# Interface edits in a nanobody against a Glomeraceae HTH myb-type protein

The target was an HTH myb-type domain-containing protein from Glomeraceae.

Target sequence: MKKKFSPVVDSIIKRGMSKGDHQPRRFARISKCLPQYNPKQIRNRWREKLDPNLCHDPLSEREKQFIIQWISISKMKQKNDRISWVCLRHDLKTKFYITRPENVLKNYWYSRQRRLGEPAREGPSNKPAIPYLLNY

Starting nanobody, numbered sequentially like the target: QLQLVESGGGLVQPGGSLRLSCEASGFDVDDYLMAWYRQAPGKQRELVAFIFMSHPINYADSVKGRFTISRDNAKNTVYLQMNSLRPEDTAIYYCAKINEYSPDLPNIYWGKGTPVTVSS

The two are predicted to dock like this:
């Protein structure tokens, strides 16, 4: 594990962000108070955990469907597996007015893909497969 | 209960225009990738156009510049405006709700289709 963020470090970041400073250099300024962290690490901590505008509730079914649709379109157009989590987060906020940590979106997608890509679906074992994909 | 009801098909002369409509019920068209497909006699269904939120609209090369997909969220309806029609556009046109596009497990709900014939 790289450096962990302690409650004391988090408090310093929160105070730096609450001073009403909306300048692009605010993470660099906070980093001066936390020499073990660079501005990118502080920005990532803020955007993934500390920002009070973050929604930490479980993803709604509408949000889950949006993530699936968004990624499907990206794959159709780009012919590669690159996903812009920044762009997905932005578009999800535009549609739902909800700010999500990027890790929540990423974890949902890859957990789903791992489940769907398993060689043998082990739901009700040895039963005929339930065709829920057709009614989903 | 999900439903897609296509309308606006018919017989039209080459160079003519038609507007297809797809009224959805049971879900919001704004939440899903919506598409028009077509199937000519003896051929496989092919994608014509799709629309999703702020993503760029996409068209098959054979219809670019002639067809326009759009939607009206208040009417929960997707449209296909077809201009400069040619005989090769003759097909049954299907509205489609795509839950996920995947080569392995496509999850598409199809409408019943509306026939379009372009002939003298």
């Amino acid at each position: 594990m790289k450096k962990k963020f302690s409650p004391v470090v988090d408090s310093i970041i929160k105070r730096g962000m609450s001073k009403g400073d909306h300048q692009p250099r605010r993470f660099a300024r906070i980093s001066k108070c936390l020499p073990q962290y660079n501005p990118k690490q502080i920005r990532n901590r803020w955007r993934e955990k500390l920002d009070p505008n973050l929604c930490h509730d479980p993803l709604s079914e509408r949000e889950k469907q949006f993530i699936i649709q968004w990624i499907s379109i990206s794959k159709m157009k780009q012919k590669n597996d690159r996903i812009s989590w920044v762009c997905l987060r932005h578009d999800l906020k535009t549609k739902f007015y909800i700010t999500r940590p990027e890790n929540v979106l990423k974890n949902y997608w890859y957990s789903r893909q791992r489940r769907l890509g398993e060689p043998a679906r082990e739901g009700p074992s040895n039963k005929p497969a339930i065709p829920y994909l057709l009614n989903y | 209960q999900l439903q897609l009801v296509e309308s606006g098909g018919g017989l039209v002369q080459p160079g003519g225009s038609l507007r297809l409509s797809c009224e959805a019920s049971g879900f919001d068209v704004d939440d899903y990738l919506m598409a028009w497909y077509r199937q000519a006699p003896g051929k496989q269904r092919e994608l014509v156009a799709f629309i999703f939120m702020s993503h760029p609209i996409n068209y098959a090369d054979s219809v670019k510049g002639r067809f326009t997909i759009s939607r009206d969220n208040a009417k929960n309806t997707v449209y296909l405006q077809m201009n400069s029609l040619r005989p090769e556009d003759t097909a049954i046109y299907y509205c489609a709700k795509i839950n996920e596009y995947s080569p392995d497990l496509p999850n598409i709900y199809w409408g019943k289709g509306t026939p379009v014939t372009v002939s003298s």

All structures and binding outcomes were computed, and none was measured.

## CDR1 and CDR3 at the target's Gln69 helix

Trial 1 made L33Y in CDR1, where Leu33 lay against target Ile73 and formed a backbone hydrogen bond to Gln69. Should the binder carry L33Y, its affinity was predicted to fall, so the start remained the current lead. The variant could not be placed reliably, and no contacts were available to explain the loss.

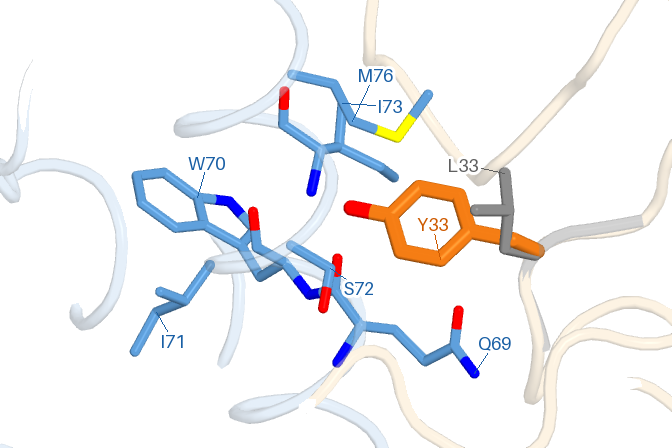
L33Y laid onto the earlier pose near target Gln69 and Ile73, with the old side chain gray, the new one orange and target residues blue. Throughout, dashed lines are the polar contacts of just the one model drawn; the text counts only contacts that most of the models share.

Trial 2 paired L33I with I98L in CDR3; both original residues bonded to target Gln69 through their backbones. The computed effect on binding was about nil, and neither edit was kept. In a shifted pose, Ile33 held target Gln69 and Ile73, while Leu98 only grazed Gln69. Exchanging these isomers probably changed the chemistry too little to matter.

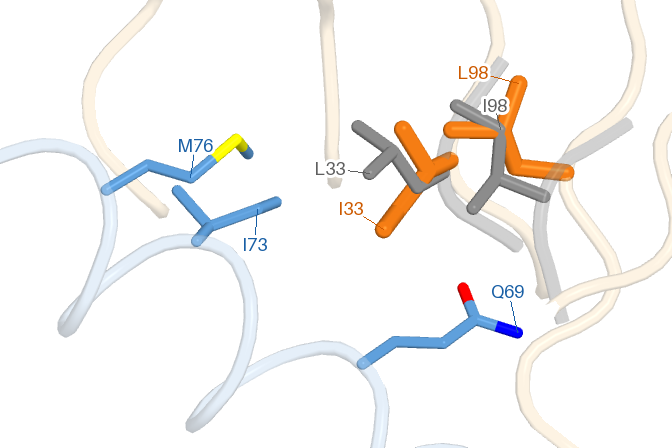
L33I and I98L beside target Gln69, Ile73 and Met76.

Trial 3 combined I98V with E100I. Binder Glu100 had rested on target Ile68 and formed a salt bridge with Arg112. Introduced into the binder, the pair roughly conserved predicted affinity and was not retained. The binder shifted, bringing Val98 to target Leu133 and Ile100 to target Gln69 and Ile73. New framework hydrogen bonds to the target's C-terminal tail may have offset contacts lost at Gln65 and Gln69.

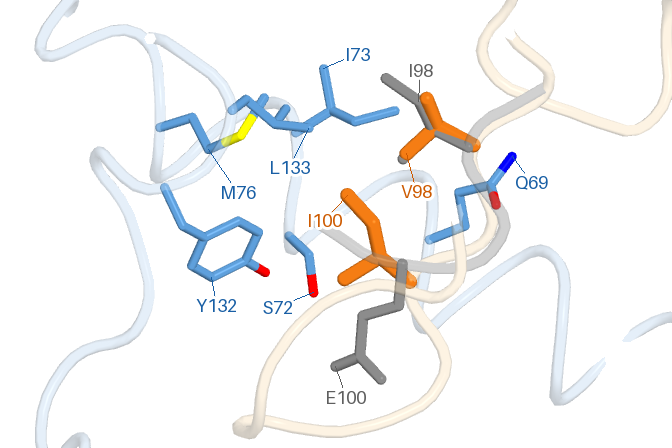
I98V and E100I near target Gln69, Ile73 and Leu133, with the old binder laid onto the new pose.

## CDR2 and the neighboring loops

Trial 4 made H55S in CDR2, where His55 had no stable target partner. The prediction for H55S: essentially no change in binding, and the current lead stood. The pose moved, but Ser55 also found no partner, suggesting that the position contributed little in this design.

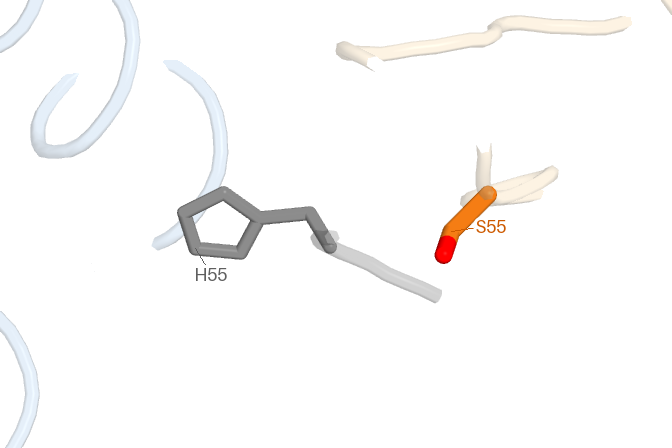
H55S with the old binder laid onto the new pose and no target residue near enough to draw.

Trial 5 joined D30L to L33F, replacing an aspartate that held target Lys95 by a salt bridge and a backbone hydrogen bond, and the leucine on target Ile73. What the pair did to predicted binding was leave it much as it was, and both were set aside. In a different pose, Leu30 made no lasting contact, while Phe33 lay across target Gln69, Trp70 and Ile73. The ring's broader packing may have compensated for the lost charge pair.

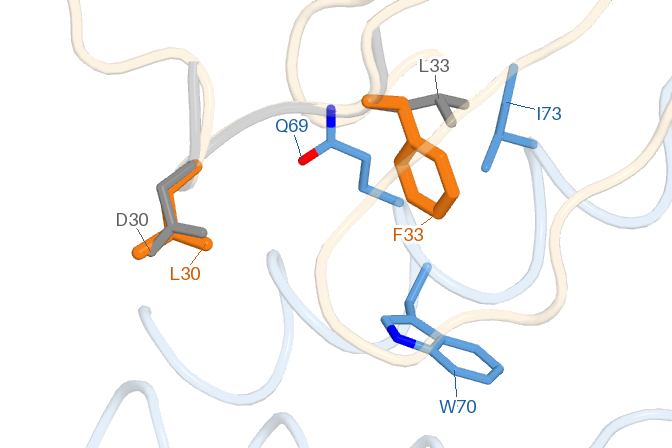
D30L and L33F with target Gln69, Trp70 and Ile73, the old binder superposed on the new pose.

Trial 6 made M53S, shortening a CDR2 methionine that leaned on target Lys95. This edit was predicted to help binding, and the variant became the current lead. Ser53 only brushed target Phe66 and Lys95, but binder Leu33, Leu47 and Phe50 gained packing on target Gln69, Met76 and Lys77, respectively. A shorter side chain probably let the surrounding surface settle closer, outweighing the loss of binder Asn99's backbone hydrogen bonds.

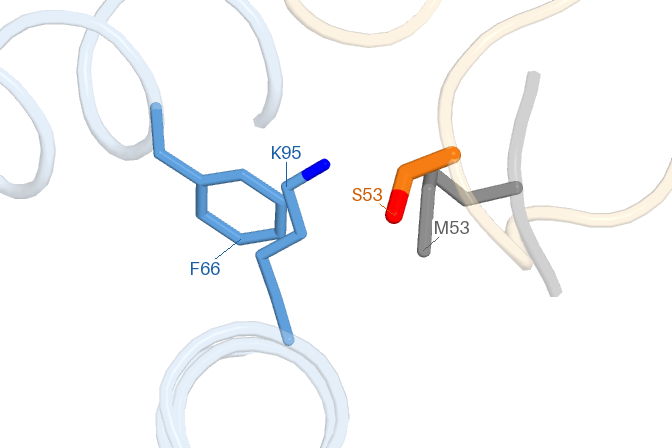
M53S beside target Phe66 and Lys95.

Trial 7 tested H55Y with P103R. Binder His55 now rested on target Ile73, and Pro103 of CDR3 skimmed target Lys75. With both in the binder, affinity was expected to fall, and neither was kept. Tyr55 contacted target Trp70 and Ile73, while Arg103 came close to target Lys79. Repulsion between those positive charges was a plausible cause, although the edits were not separated.

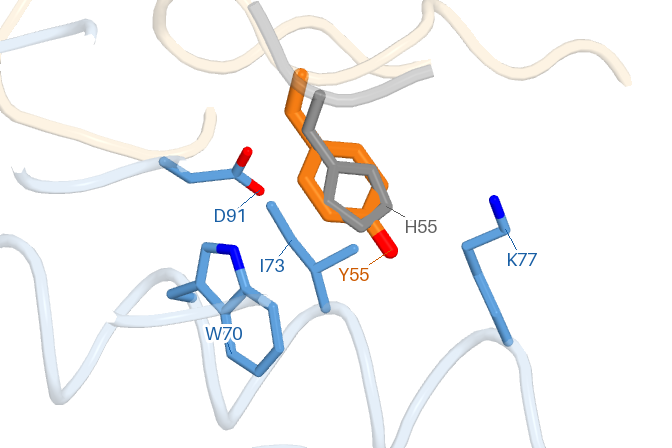
H55Y near target Trp70, Ile73 and Lys77.

Trial 8 combined L33D and H55G. Binder Leu33 lay against target Gln69, Ile73 and Met76, sharing Ile73 with binder His55. The modelled effect on binding was strongly unfavorable, and the current lead was unchanged. No dependable pose emerged, so the cause stayed uncertain. Burying a charge beside nonpolar residues is generally costly, and glycine could have loosened CDR2.

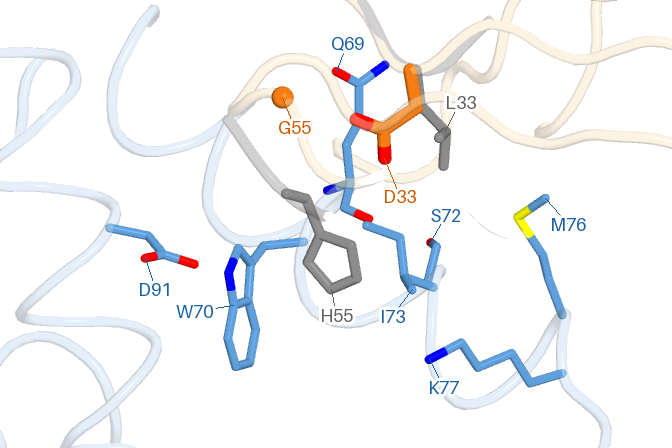
L33D and H55G laid onto the earlier pose near target Gln69, Ile73 and Met76.

## CDR1 and CDR3 along the helical face

Trial 9 made D31L and E100L. Binder Asp31 formed salt bridges with target Arg62 and Lys95, as binder Glu100 did with target Arg112. Introduced together, the leucines gave an improved predicted affinity, and both entered the current lead. Leu31 nestled against target Arg62, Phe66 and Lys95, while Leu100 met target Ser72 and Ile73 and bonded to Gln69 through its backbone. In the shifted pose, binder Asp28 paired with target Arg62, and framework Tyr37 reached target Leu133. Nonpolar packing, which the long stems of arginine and lysine can also provide, apparently served better than the original salt bridges.

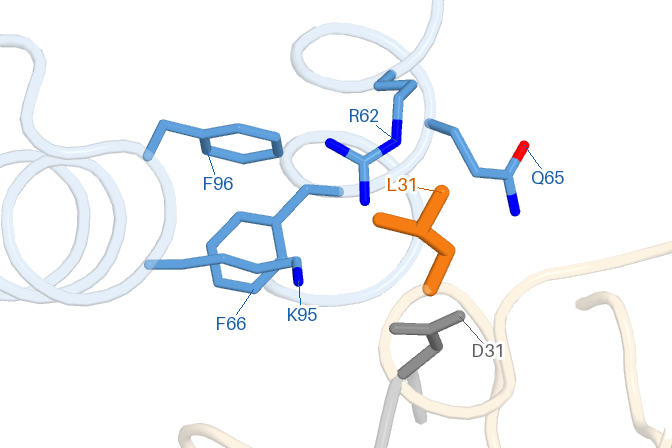
D31L among target Arg62, Gln65, Phe66 and Lys95.

Trial 10 paired N99Y with P103I. Binder Asn99 hydrogen-bonded to target Gln69, and binder Pro103 lay at the fringe of target Pro124. The forecast for the pair: a worse binder, which was not carried forward. Tyr99 lay against target Gln69 without that bond, and Ile103 contacted target Lys75. Losing either the hydrogen bond or proline's rigidity could have been responsible.

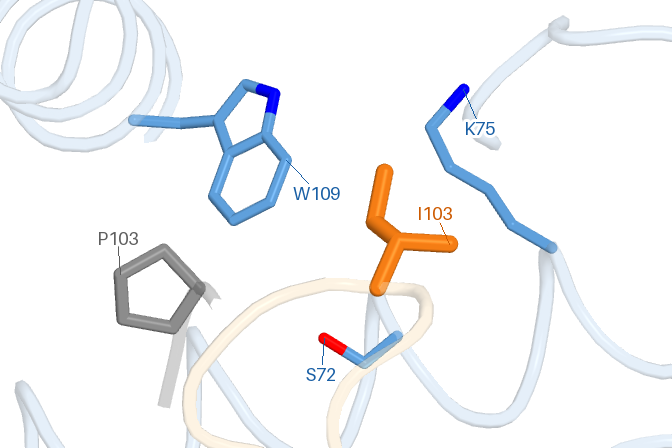
P103I near target Ser72, Lys75 and Trp109, with the old binder laid onto the new pose.

Trial 11 made D28Q and D104V, replacing the salt-bridge partner of target Arg62 and an aspartate in marginal contact with target Pro124. What these edits did to computed binding was weaken it greatly, and both were dropped. Gln28 held target Arg62 by a hydrogen bond alone, and Val104 had no consistent partner. Target Lys95 lost its salt bridge to binder Asp30 and lay near the like-charged binder Arg71. Removing negative charge probably made a poorer match to this basic surface.

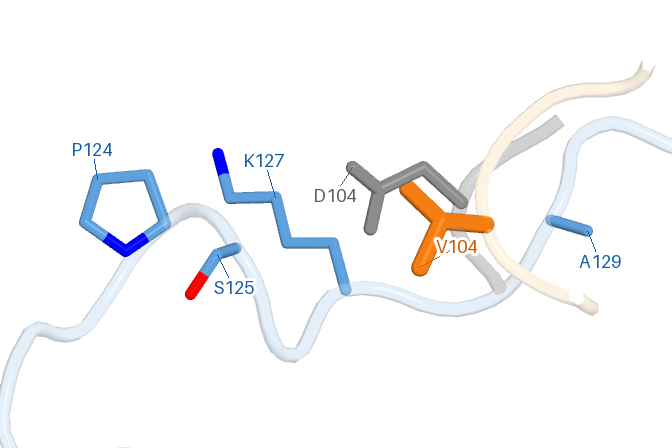
D104V near target Pro124, Ser125 and Lys127.

## Packing around target Phe66 and Ile73

Trial 12 combined S53V and L105N. Binder Ser53 scarcely reached target Phe66, and Leu105 of CDR3 had no persistent contact. This pair was predicted to help binding, and it joined the current lead. Val53 sat against target Phe66, whereas Asn105 remained unengaged. Binder Asp28 gained a salt bridge to target Lys95, and binder Asn58 a hydrogen bond to target Lys77. Valine may have supplied nonpolar contact without methionine's length, but its share was not isolated.

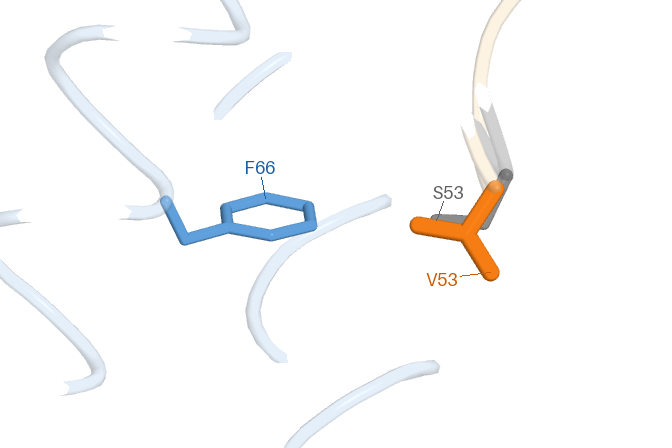
S53V beside target Phe66.

Trial 13 made L100E, restoring glutamate where leucine contacted target Gln69, Ser72 and Ile73. Should the binder carry L100E, its affinity was predicted to fall sharply, so leucine stayed. Glu100 returned to target Ile68 and Arg112, the pose shifted, and CDR1 lost contacts with target Gln65 and Lys95. This single edit showed that position 100 mattered here, possibly because the salt bridge drew the binder into a less favorable placement.

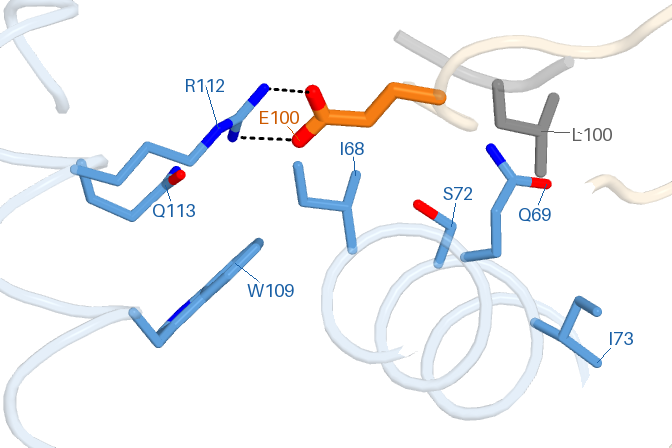
L100E among target Ile68, Gln69, Ser72, Ile73 and Arg112.

## Polar contacts and the CDR3 loop

Trial 14 paired N58W with N99L. Binder Asn58 hydrogen-bonded to target Lys77, and binder Asn99 to target Gln65 and Gln69. The predicted effect on binding was highly unfavorable, and neither edit was retained. Trp58 lay on target Leu134, and Leu99 rested against both glutamines. Packing seemingly could not replace the hydrogen bonds, though the cost could not be divided between the sites.

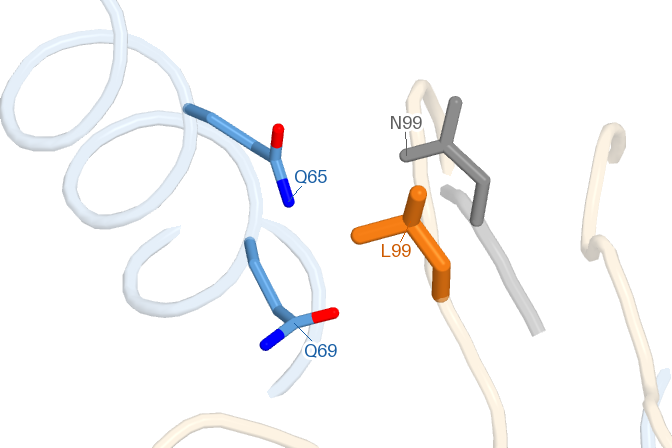
N99L beside target Gln65 and Gln69.

Trial 15 made P103D, where the proline now sat against target Ser72 and Lys75. Introduced alone, P103D compromised the computed affinity and was discarded. Asp103 made only glancing contact with target Tyr132, and the salt bridge from binder Asp104 to target Lys127 disappeared. Proline probably both filled the site and shaped the loop, consistent with the arginine and isoleucine variants.

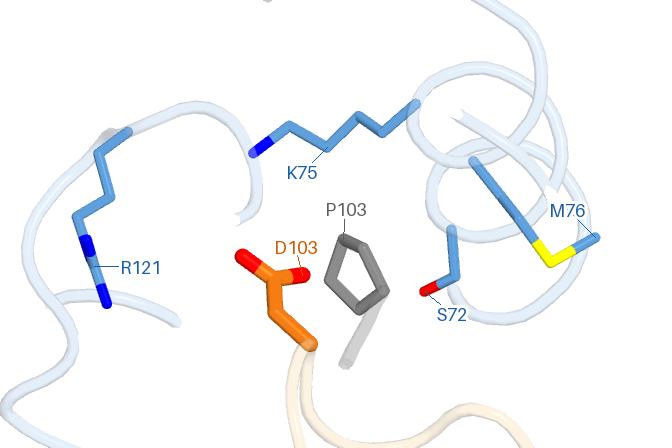
P103D near target Ser72, Lys75 and Met76.

Trial 16 made N99Q, lengthening by one methylene the amide that bridged target Gln65 and Gln69. The prediction for N99Q: a far worse binder, so asparagine remained. Gln99 hardly engaged either glutamine, and binder Leu31, Asn58 and Asp104 lost polar contacts. The site appeared to require asparagine's reach as well as its chemistry.

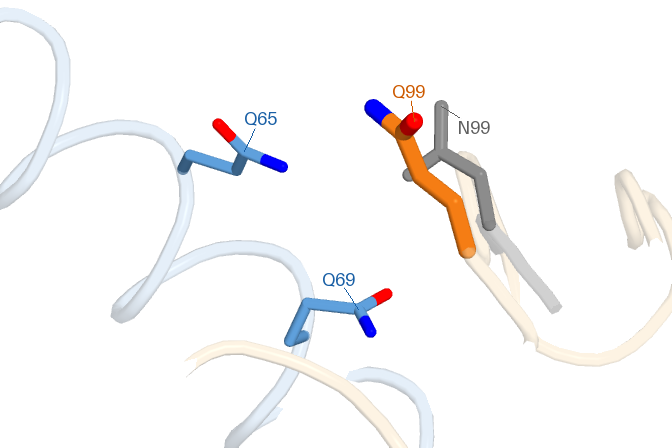
N99Q beside target Gln65 and Gln69.

Trial 17 combined H55I and S102T. Binder His55 lay against target Trp70 and Ile73, hydrogen-bonding to the Trp70 backbone and to Ser74; binder Ser102 lightly met target Ser72 and Glu118. What the pair did to modelled binding was weaken it, and the current lead stood. Ile55 contacted target Ile73 and Lys77 without hydrogen bonds, while Thr102 just reached target Glu118. Losing histidine's bonds was a likely cause, although CDR3 contacts beside Thr102 were also lost.

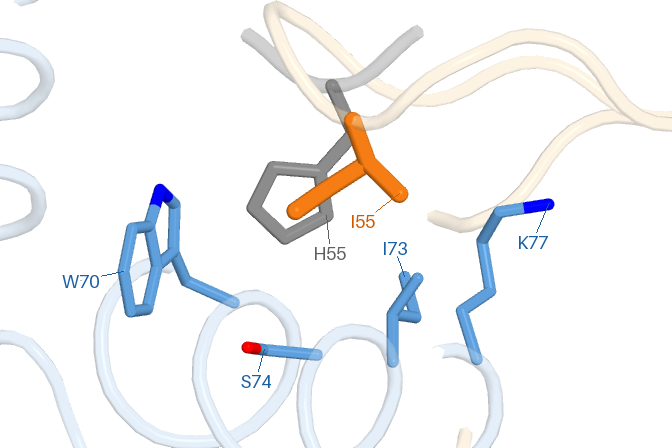
H55I among target Trp70, Ile73, Ser74 and Lys77.

## The whole interface

The best design came from trial 12 and differed from the start by D31L, M53V, E100L and L105N. It was predicted to bind far better than the start, with a confidently modelled interface.

Final sequence: QLQLVESGGGLVQPGGSLRLSCEASGFDVDLYLMAWYRQAPGKQRELVAFIFVSHPINYADSVKGRFTISRDNAKNTVYLQMNSLRPEDTAIYYCAKINLYSPDNPNIYWGKGTPVTVSS

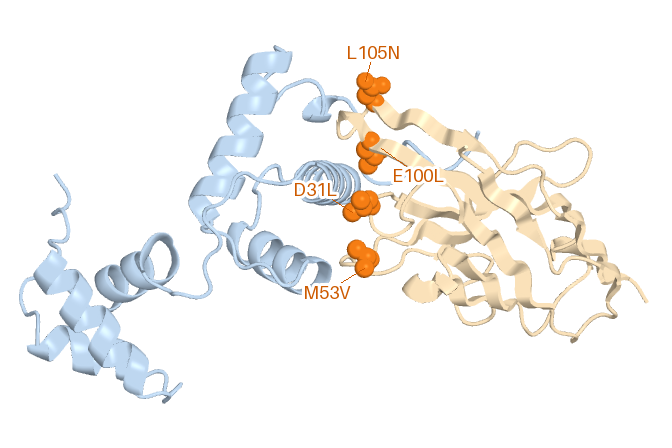
The final complex, with the target pale blue, the binder pale orange and side chains that differ from the start as orange spheres.

The predictions favored a binder that covered the target's helical face from Arg62 to Lys77, while framework Tyr37, Arg45, Leu47 and Trp110 held the target's tail from Leu133 to Tyr136. Nonpolar side chains suited the center: binder Leu31 and a compact Val53 at target Phe66, binder Leu33 and Leu100 at target Ile73, and the unedited binder Phe52 across both. Around them, the favored binder had asparagine at 99 for target Gln65 and Gln69, and proline at 103. Paired edits gave less direct support for an acid at binder position 28, facing target Arg62 and Lys95, and for hydrogen-bonding side chains at binder positions 55 and 58 in the final pose.

In the binder, the predictions argued against tyrosine and probably aspartate at 33, a long methionine at 53, glutamate at 100, larger residues at 99 and replacement of Pro103. They favored nonpolar packing where it came with a better fit across the interface, and disfavored it where it displaced well-placed side-chain hydrogen bonds.